The target is a PKD domain-containing protein from Propionibacteriales.

Target sequence: MAEYKDVLFPGLGVKVQPKARTLVNLDTIVYTDQSKVSVNTVSLLGFAVVVEATPMSYIWNFGDGKSVTTTSPGKAYPAKEITHKYLKRGDVSVTLTTNYAARYSVAGTGWQYVEGTVAIAGPATGLLVREAVPVLVDPQR

Starting nanobody, numbered sequentially along the chain: QLQLVESGGGLVQAGGSMRLSCAASRNILLYRMGWHRQAPGKQRELVAKILGTSTDYADSVKGRFTISRDNTKNTVYLQMNSLKVEDTAVYYCAAKSLLTDREYWGQGTQVTVSS

Modelled complex:
């Protein structure tokens, strides 16, 4: 039962830039490269059921109590499409909840639409937020 | 939004029979359907459920109650035979989506079994 739902409605991972660590007050970029329209066929109750799942919106949880909702999956640097500034150092977990629209067809009897959206949380991406530490720099560098 | 409407309840003598119906507002092929009941002063309890051709029953009703479904009419039935006073309750139709896990409930129908 639960196994087919993971196939039908994938939890999407978050990519962050800079990877693995960022700085207080630095624009941290978030995006996912896993977003796609999924079309899968499963056997349910003896029927071939075709399910189309379409990402409609994204809830980015930054792990510091802040979140933002977008209709875009974001883009990697240099686009800076979806960014977040952390105000405190520490470890955070960034997660993405994807809201899917869905429709299905049972044994080719036409499409039926799922009411509302299906919200699916993806795996967390760890991120260490650091403070910049002043250092003496060589003027020739 | 899936809506469920129960019918068929009422007053019946002990030992009698009654059939409950639950009409759904849309296709129920991919739903687990069920009947629950709540007697005065008690918690709501599962009576019967059906998923495809698979049925399951509470011990207190096995052999007396039969759940069935007609997918072409989007309707679920509960045939209740050999009724006892202990079966007196409000009976609720319930559905759970296989795709989304969302649950839907009817408003209930009263069944009263008199001795």
């Amino acid at each position: 039962m639960a196994e087919y739902k993971d196939v039908l409605f994938p939890g999407l991972g978050v990519k962050v830039q800079p990877k693995a660590r960022t700085l207080v007050n630095l624009d941290t970029i978030v995006y996912t490269d896993q977003s796609k329209v999924s079309v899968n066929t499963v056997s349910l109750l003896g029927f071939a059921v075709v399910v189309e799942a379409t990402p409609m919106s994204y809830i980015w949880n930054f792990g510091d109590g802040k979140s933002v909702t977008t209709t875009s999956p974001g883009k990697a640097y240099p686009a800076k499409e979806i960014t977040h500034k952390y105000l405190k150092r520490g470890d955070v977990s960034v997660t993405l909840t994807t809201n899917y629209a869905a429709r299905y067809s049972v044994a080719g009897t036409g499409w039926q639409y799922v009411e509302g959206t299906v919200a699916i949380a993806g795996p967390a991406t760890g991120l260490l937020v650091r403070e910049a530490v002043p250092v003496l720099v060589d003027p020739q560098r | 939004q899936l809506q469920l409407v129960e019918s068929g309840g009422g007053l019946v003598q002990a030992g009698g029979s009654m059939r409950l119906s639950c009409a759904a507002s849309r296709n129920i092929l991919l739903y687990r359907m069920g009947w629950h009941r709540q007697a005065p002063g008690k918690q709501r309890e599962l009576v019967a459920k059906i998923l495809g051709t698979s049925t399951d029953y509470a011990d207190s009703v096995k052999g007396r109650f039969t759940i069935s479904r007609d997918n072409t009419k989007n309707t679920v039935y509960l045939q209740m035979n050999s009724l006892k006073v202990e079966d007196t309750a409000v009976y609720y139709c319930a559905a759970k989506s296989l795709l989304t896990d969302r649950e839907y409930w009817g408003q209930g129908t009263q069944v009263t079994v008199s001795s």

Every statement about binding rests on a prediction, and structures and outcomes alike are computed rather than measured.

The first round makes the CDR3 replacements T100L and R102L in the starting nanobody, which serves as the template until a variant outranks it. In comparison to the template, this binder shows a predicted loss of affinity. Binder T100 originally rests against target V118, while binder R102 hydrogen-bonds to the backbone of target E115 and T117. A leucine side chain cannot form such bonds, which may contribute, but the variant has no reliably modelled pose and the two effects cannot be separated. Neither replacement is kept.

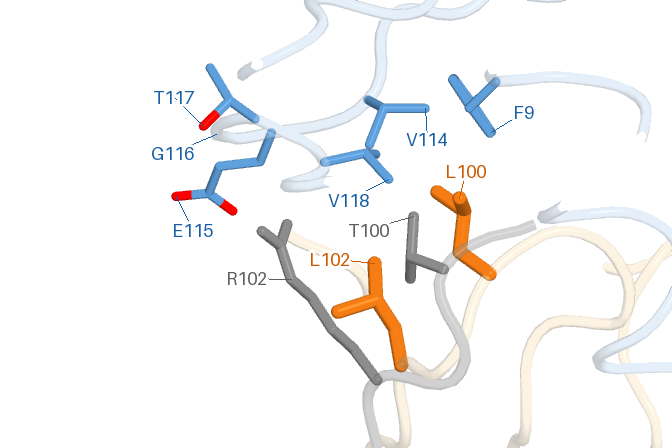
T100L and R102L near target V114 to V118, with old side chains in gray, new ones in orange and target residues in blue. These views use one predicted model apiece and draw its polar contacts as dashes; a bond that most other predictions lack is treated as absent in the text.

The variant with L51R in CDR2 and D101N in CDR3 is assessed next, and its predicted binding is about equivalent to the template's. Binder R51 retains the leucine's contact with target L45 and also reaches target M1. Binder N101, lacking the aspartate's charge, gives up the salt bridge with target K5 and lies against target E3. Elsewhere, binder R26 gains a salt bridge with target E115 and binder L98 meets target L44, while binder L29 leaves target V106. These gains and losses may offset one another, and the template stays as it is.

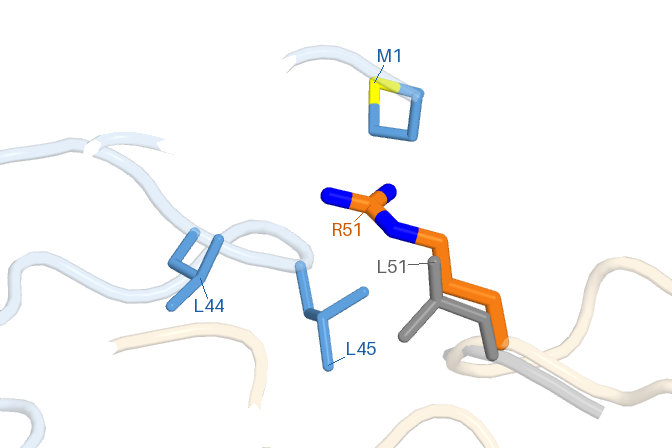
L51R beside target M1, L44 and L45.

Once L30K and G52S are introduced, the modelled interaction weakens greatly. In the template, L30 of CDR1 sits among target L44, V49, Y104 and V106, a largely hydrophobic patch of strand residues, whereas G52 of CDR2 only grazes target L45. The variant cannot be placed with confidence. The cost of burying a charged lysine in that patch is a likely cause, although G52S is not tested alone. Both are dropped.

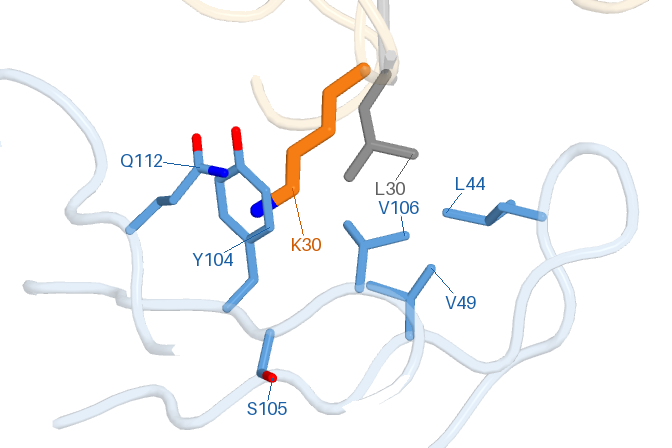
L30K laid onto the template's pose, among target L44, V49, Y104 and V106.

Relative to the template, the binder carrying N27D in CDR1 and L98F in CDR3 shows lower predicted affinity. Binder N27 makes only marginal contact with target Q112. Binder L98 packs against target M1 and L45 and has a backbone hydrogen bond to target Y4. Either the new charge or the bulkier ring could be responsible, and there is no dependable pose to distinguish them. The template is retained.

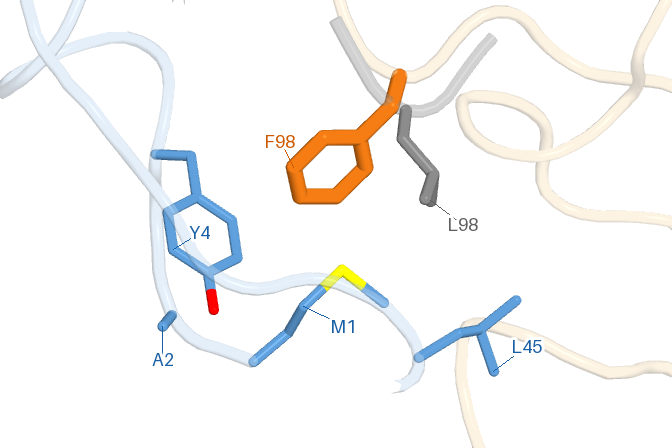
L98F with target M1, Y4 and L45.

The CDR3 variant L99Y is compared with the template, and its binding is predicted to be far worse. Binder L99 lies against the ring of target Y104, while the tyrosine variant yields no credible complex. Because this replacement is made alone, the loss belongs to position 99, which appears not to accommodate a larger, rigid side chain with a polar tip. Leucine stays.

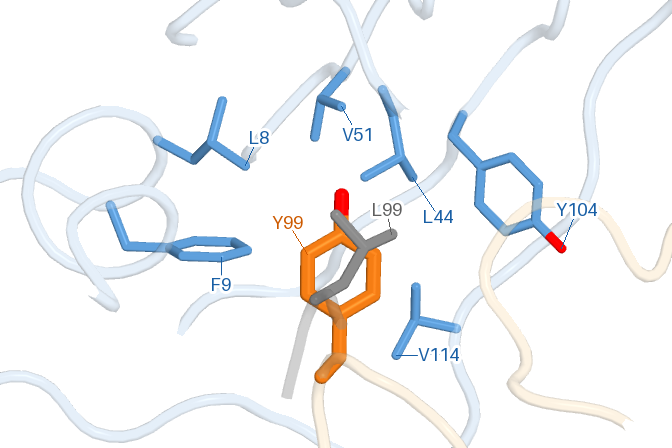
L99Y near target L8, F9, Y104 and V114.

With R102Y introduced in CDR3, the computed interaction weakens. The template's arginine donates hydrogen bonds to the target loop backbone at E115 and T117, a role that suits its long, flexible side chain and guanidinium group. The tyrosine's contacts are uncertain, but its hydroxyl on a stiff ring is plausibly a poor substitute. The replacement is not carried forward.

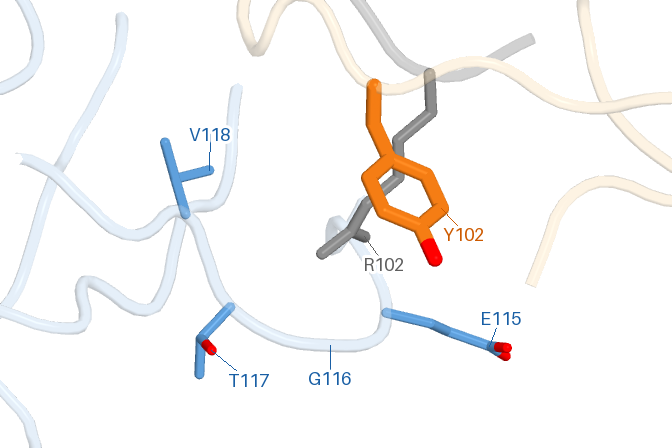
R102Y alongside target E115, G116, T117 and V118.

In comparison to the template, the binder carrying R102F shows a loss of predicted affinity. Phenylalanine has no side-chain donor for the backbone of target E115 and T117, and no trustworthy pose emerges. Together with the tyrosine result, this suggests that aromatic bulk does not make up for the arginine's hydrogen bonding or its positive charge near a target glutamate. Binder R102 remains.

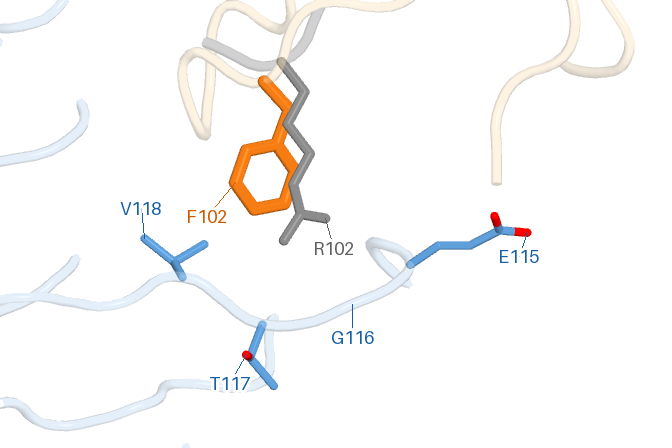
R102F next to the target segment from E115 to V118.

The CDR1 variant L30F is evaluated against the template, and its predicted binding is better. Binder F30 keeps the leucine's contacts with target L44, V49 and Y104, gives up V106, and extends to M1, L8 and V51. Binder N27 also gains a backbone hydrogen bond to target Y104. The larger ring seems to fill the hydrophobic patch more completely, linking the target's strands with its N-terminal region. This variant becomes the template.

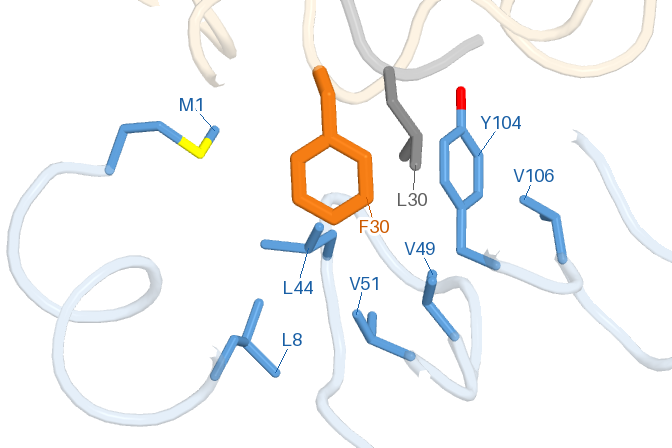
L30F among target M1, L8, L44, V49, V51 and Y104.

Once T100G and R102S are introduced in CDR3, the predicted interaction weakens sharply. In the current template, binder T100 only brushes the target stretch from V114 to V118, and binder R102 lies against target E115. The variant has no well-defined placement. Shortening both side chains probably removes surface facing this stretch, and glycine may also loosen CDR3, but the share of each is unknown. Neither is kept.

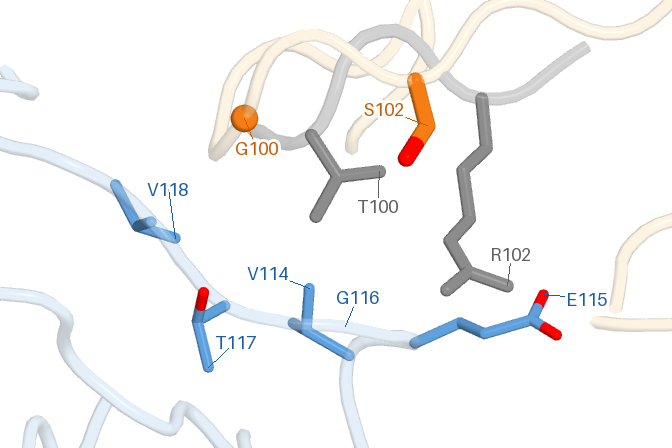
T100G and R102S with target V114 through V118.

Compared with the template, the binder carrying N27L and G52F shows reduced affinity in the prediction. Binder L27 still contacts target Y104 and V106 and keeps the backbone hydrogen bond to Q112, but loses the one to target Y104. Binder F52 covers target M1, L44 and L45, where glycine scarcely reaches L45. Meanwhile, binder L29 exchanges target F47 and V106 for L44, and binder F30 loses target L8. The added hydrophobic bulk may therefore come at the expense of existing CDR1 packing. The template is unchanged.

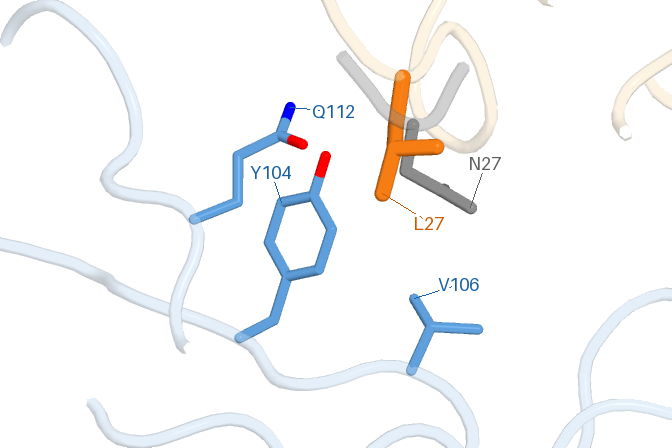
N27L beside target Y104, V106 and Q112.

The variant combining L29I in CDR1 with G52E is set against the template, and its computed binding is better. Binder L29 contacts target L45, F47 and V106, whereas I29 contacts target L44, L45 and Y104. Binder E52 only skims target M1 and L45, and binder N27 loses its backbone hydrogen bond to target Y104, so that bond appears dispensable. The β-branched isoleucine may fit the patch more closely, but the contacts do not clearly explain the gain or assign it to either replacement. Both enter the template.

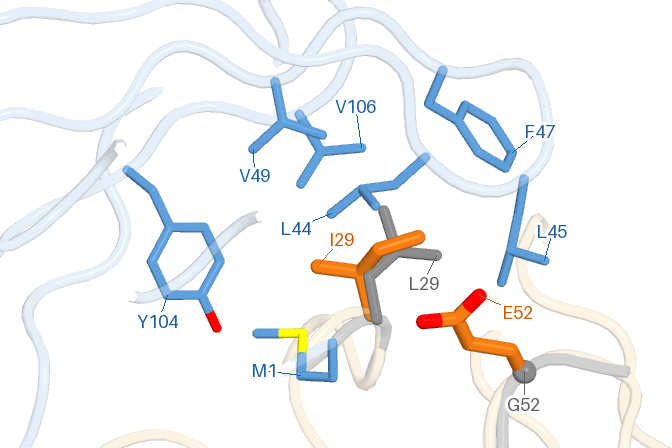
L29I and G52E with target M1, L44, L45, F47, Y104 and V106.

When T100L and Y104T are introduced in the binder's CDR3, the modelled interaction weakens greatly. Binder L100 settles against target V114, in place of the threonine's light contacts along that loop. The binder's own Y104 hydrogen-bonds to target E115, and the much shorter threonine makes no persistent contact. Binder R102 also loses its packing against target E115, and binder F30 loses target M1. A reduced hold on E115 is a plausible cause, although T100L may contribute. Both are discarded.

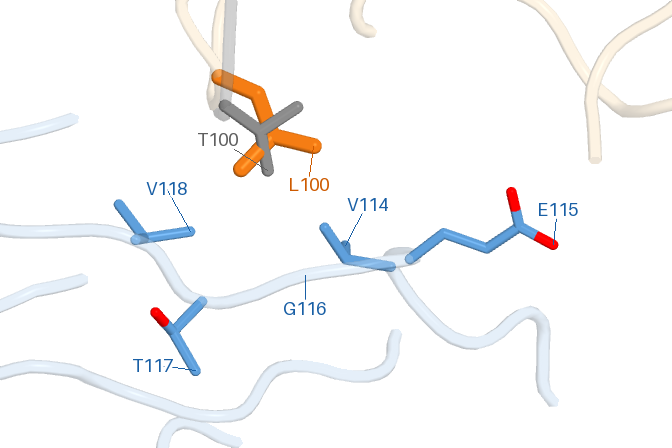
T100L near target V114, E115, T117 and V118.

In comparison to the template, the binder carrying L99S shows a large predicted loss of affinity. Binder L99 now packs against target F9 and V118 and forms a backbone hydrogen bond to target K5. The serine variant cannot be positioned reliably. A small polar side chain presumably leaves those nonpolar target residues poorly covered, and leucine is retained.

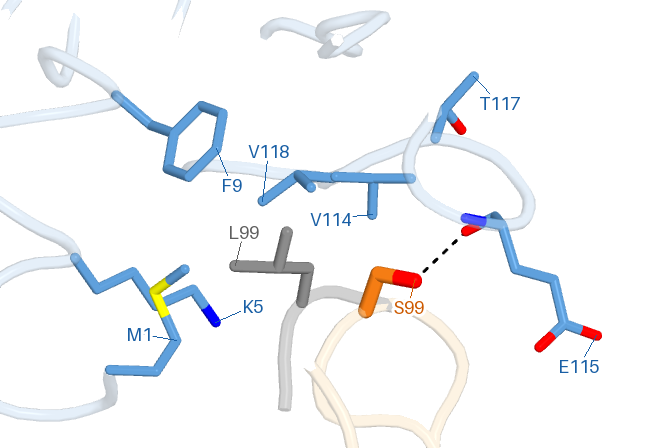
L99S with target K5, F9, V114 and V118.

The F30L variant, which restores the starting residue, is assessed against the template, and its predicted binding is worse. Binder L30 holds on to target L44 and Y104 but lacks the ring's contacts with M1, L8, V49 and V51. Binder I29 picks up target V49, and target Y4 gains a hydrogen bond from binder E52 and packing from binder L98, evidently without making up the difference. The preference for phenylalanine thus holds in this background too, and F30 stays.

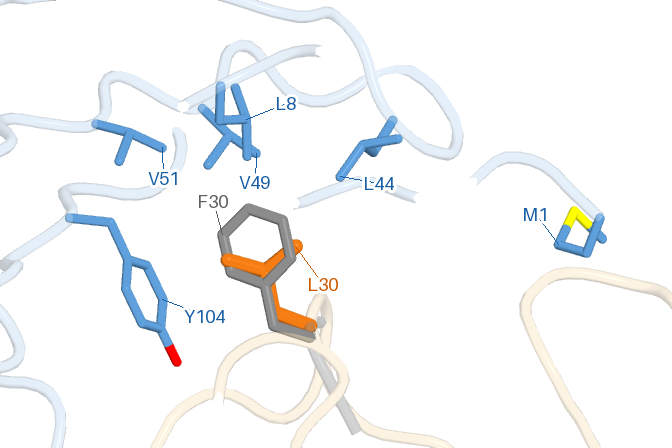
F30L among target M1, L8, L44, V49, V51 and Y104.

Once L99I is introduced, the interaction is predicted to weaken severely. Binder I99 still touches target F9, but it trades V118 for target Y104 and V114 and loses the backbone hydrogen bond to target K5. Isoleucine matches leucine in size and is similarly hydrophobic, so its branching next to the backbone is the likely difficulty. With tyrosine and serine also strongly disfavored, position 99 appears to depend on leucine's particular shape. The template keeps L99.

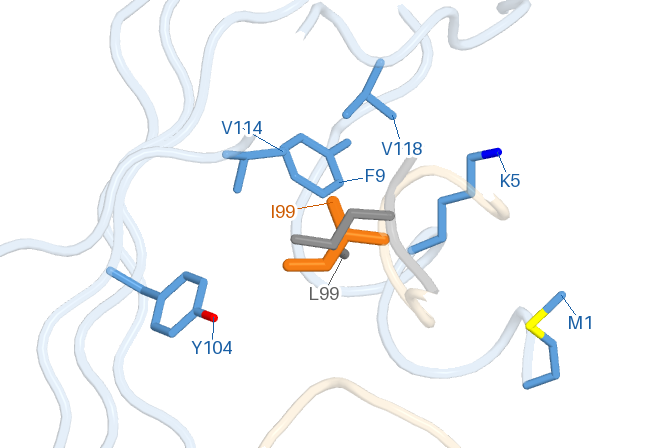
L99I near target K5, F9, Y104, V114 and V118.

Relative to the template, the binder carrying S97D and L98V in CDR3 shows a gain in predicted affinity. Binder S97 has no lasting target contact, and D97 only just reaches target V114. Binder L98 contacts target M1 and has a backbone hydrogen bond to K5, whereas V98 merely grazes K5. Binder L51 now meets target M1, and binder F30 loses target L8. These contacts do not account for the gain, which might instead reflect a change in CDR3 conformation. The pair is carried forward together.

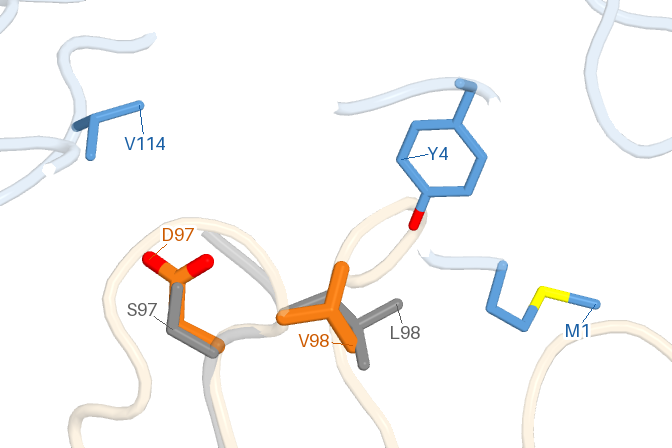
S97D and L98V with target M1, Y4 and V114.

The resulting design, which differs from the start by L29I, L30F, G52E, S97D and L98V, is the best of the series. Its predicted binding is far better than that of the starting nanobody, and its interface is modelled with confidence.

Final sequence: QLQLVESGGGLVQAGGSMRLSCAASRNIIFYRMGWHRQAPGKQRELVAKILETSTDYADSVKGRFTISRDNTKNTVYLQMNSLKVEDTAVYYCAAKDVLTDREYWGQGTQVTVSS

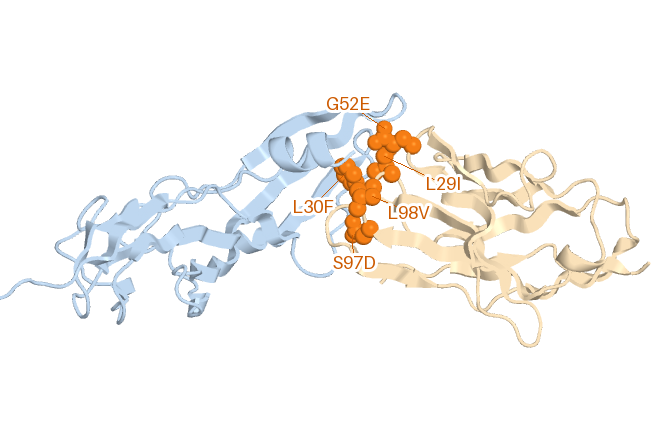
The whole final complex, with the target in pale blue, the binder in pale orange and side chains that differ from the start as orange spheres.

Overall, the predictions favor a binder that covers the target's hydrophobic strands with CDR1. Phenylalanine is preferred to leucine at binder position 30, where it ends up against target Y4, L44, V49, V51 and Y104, with binder I29 alongside on target L44, L45 and F47. In CDR3 they favor leucine at 99, packed against target F9 with a backbone hydrogen bond to K5. Target E115 attracts polar partners: binder R102 hydrogen-bonds to its backbone, binder Q1 and Y104 add further hydrogen bonds, and binder R26 forms a salt bridge. Binder I29 with E52, and D97 with V98, are supported only as pairs.

The predictions disfavor tyrosine, serine or isoleucine at binder position 99, and tyrosine or phenylalanine at 102. On the less direct evidence of paired replacements, they also argue against lysine at 30, against shortening binder R102 or Y104 while replacing T100, and against the combinations N27D with L98F and N27L with G52F.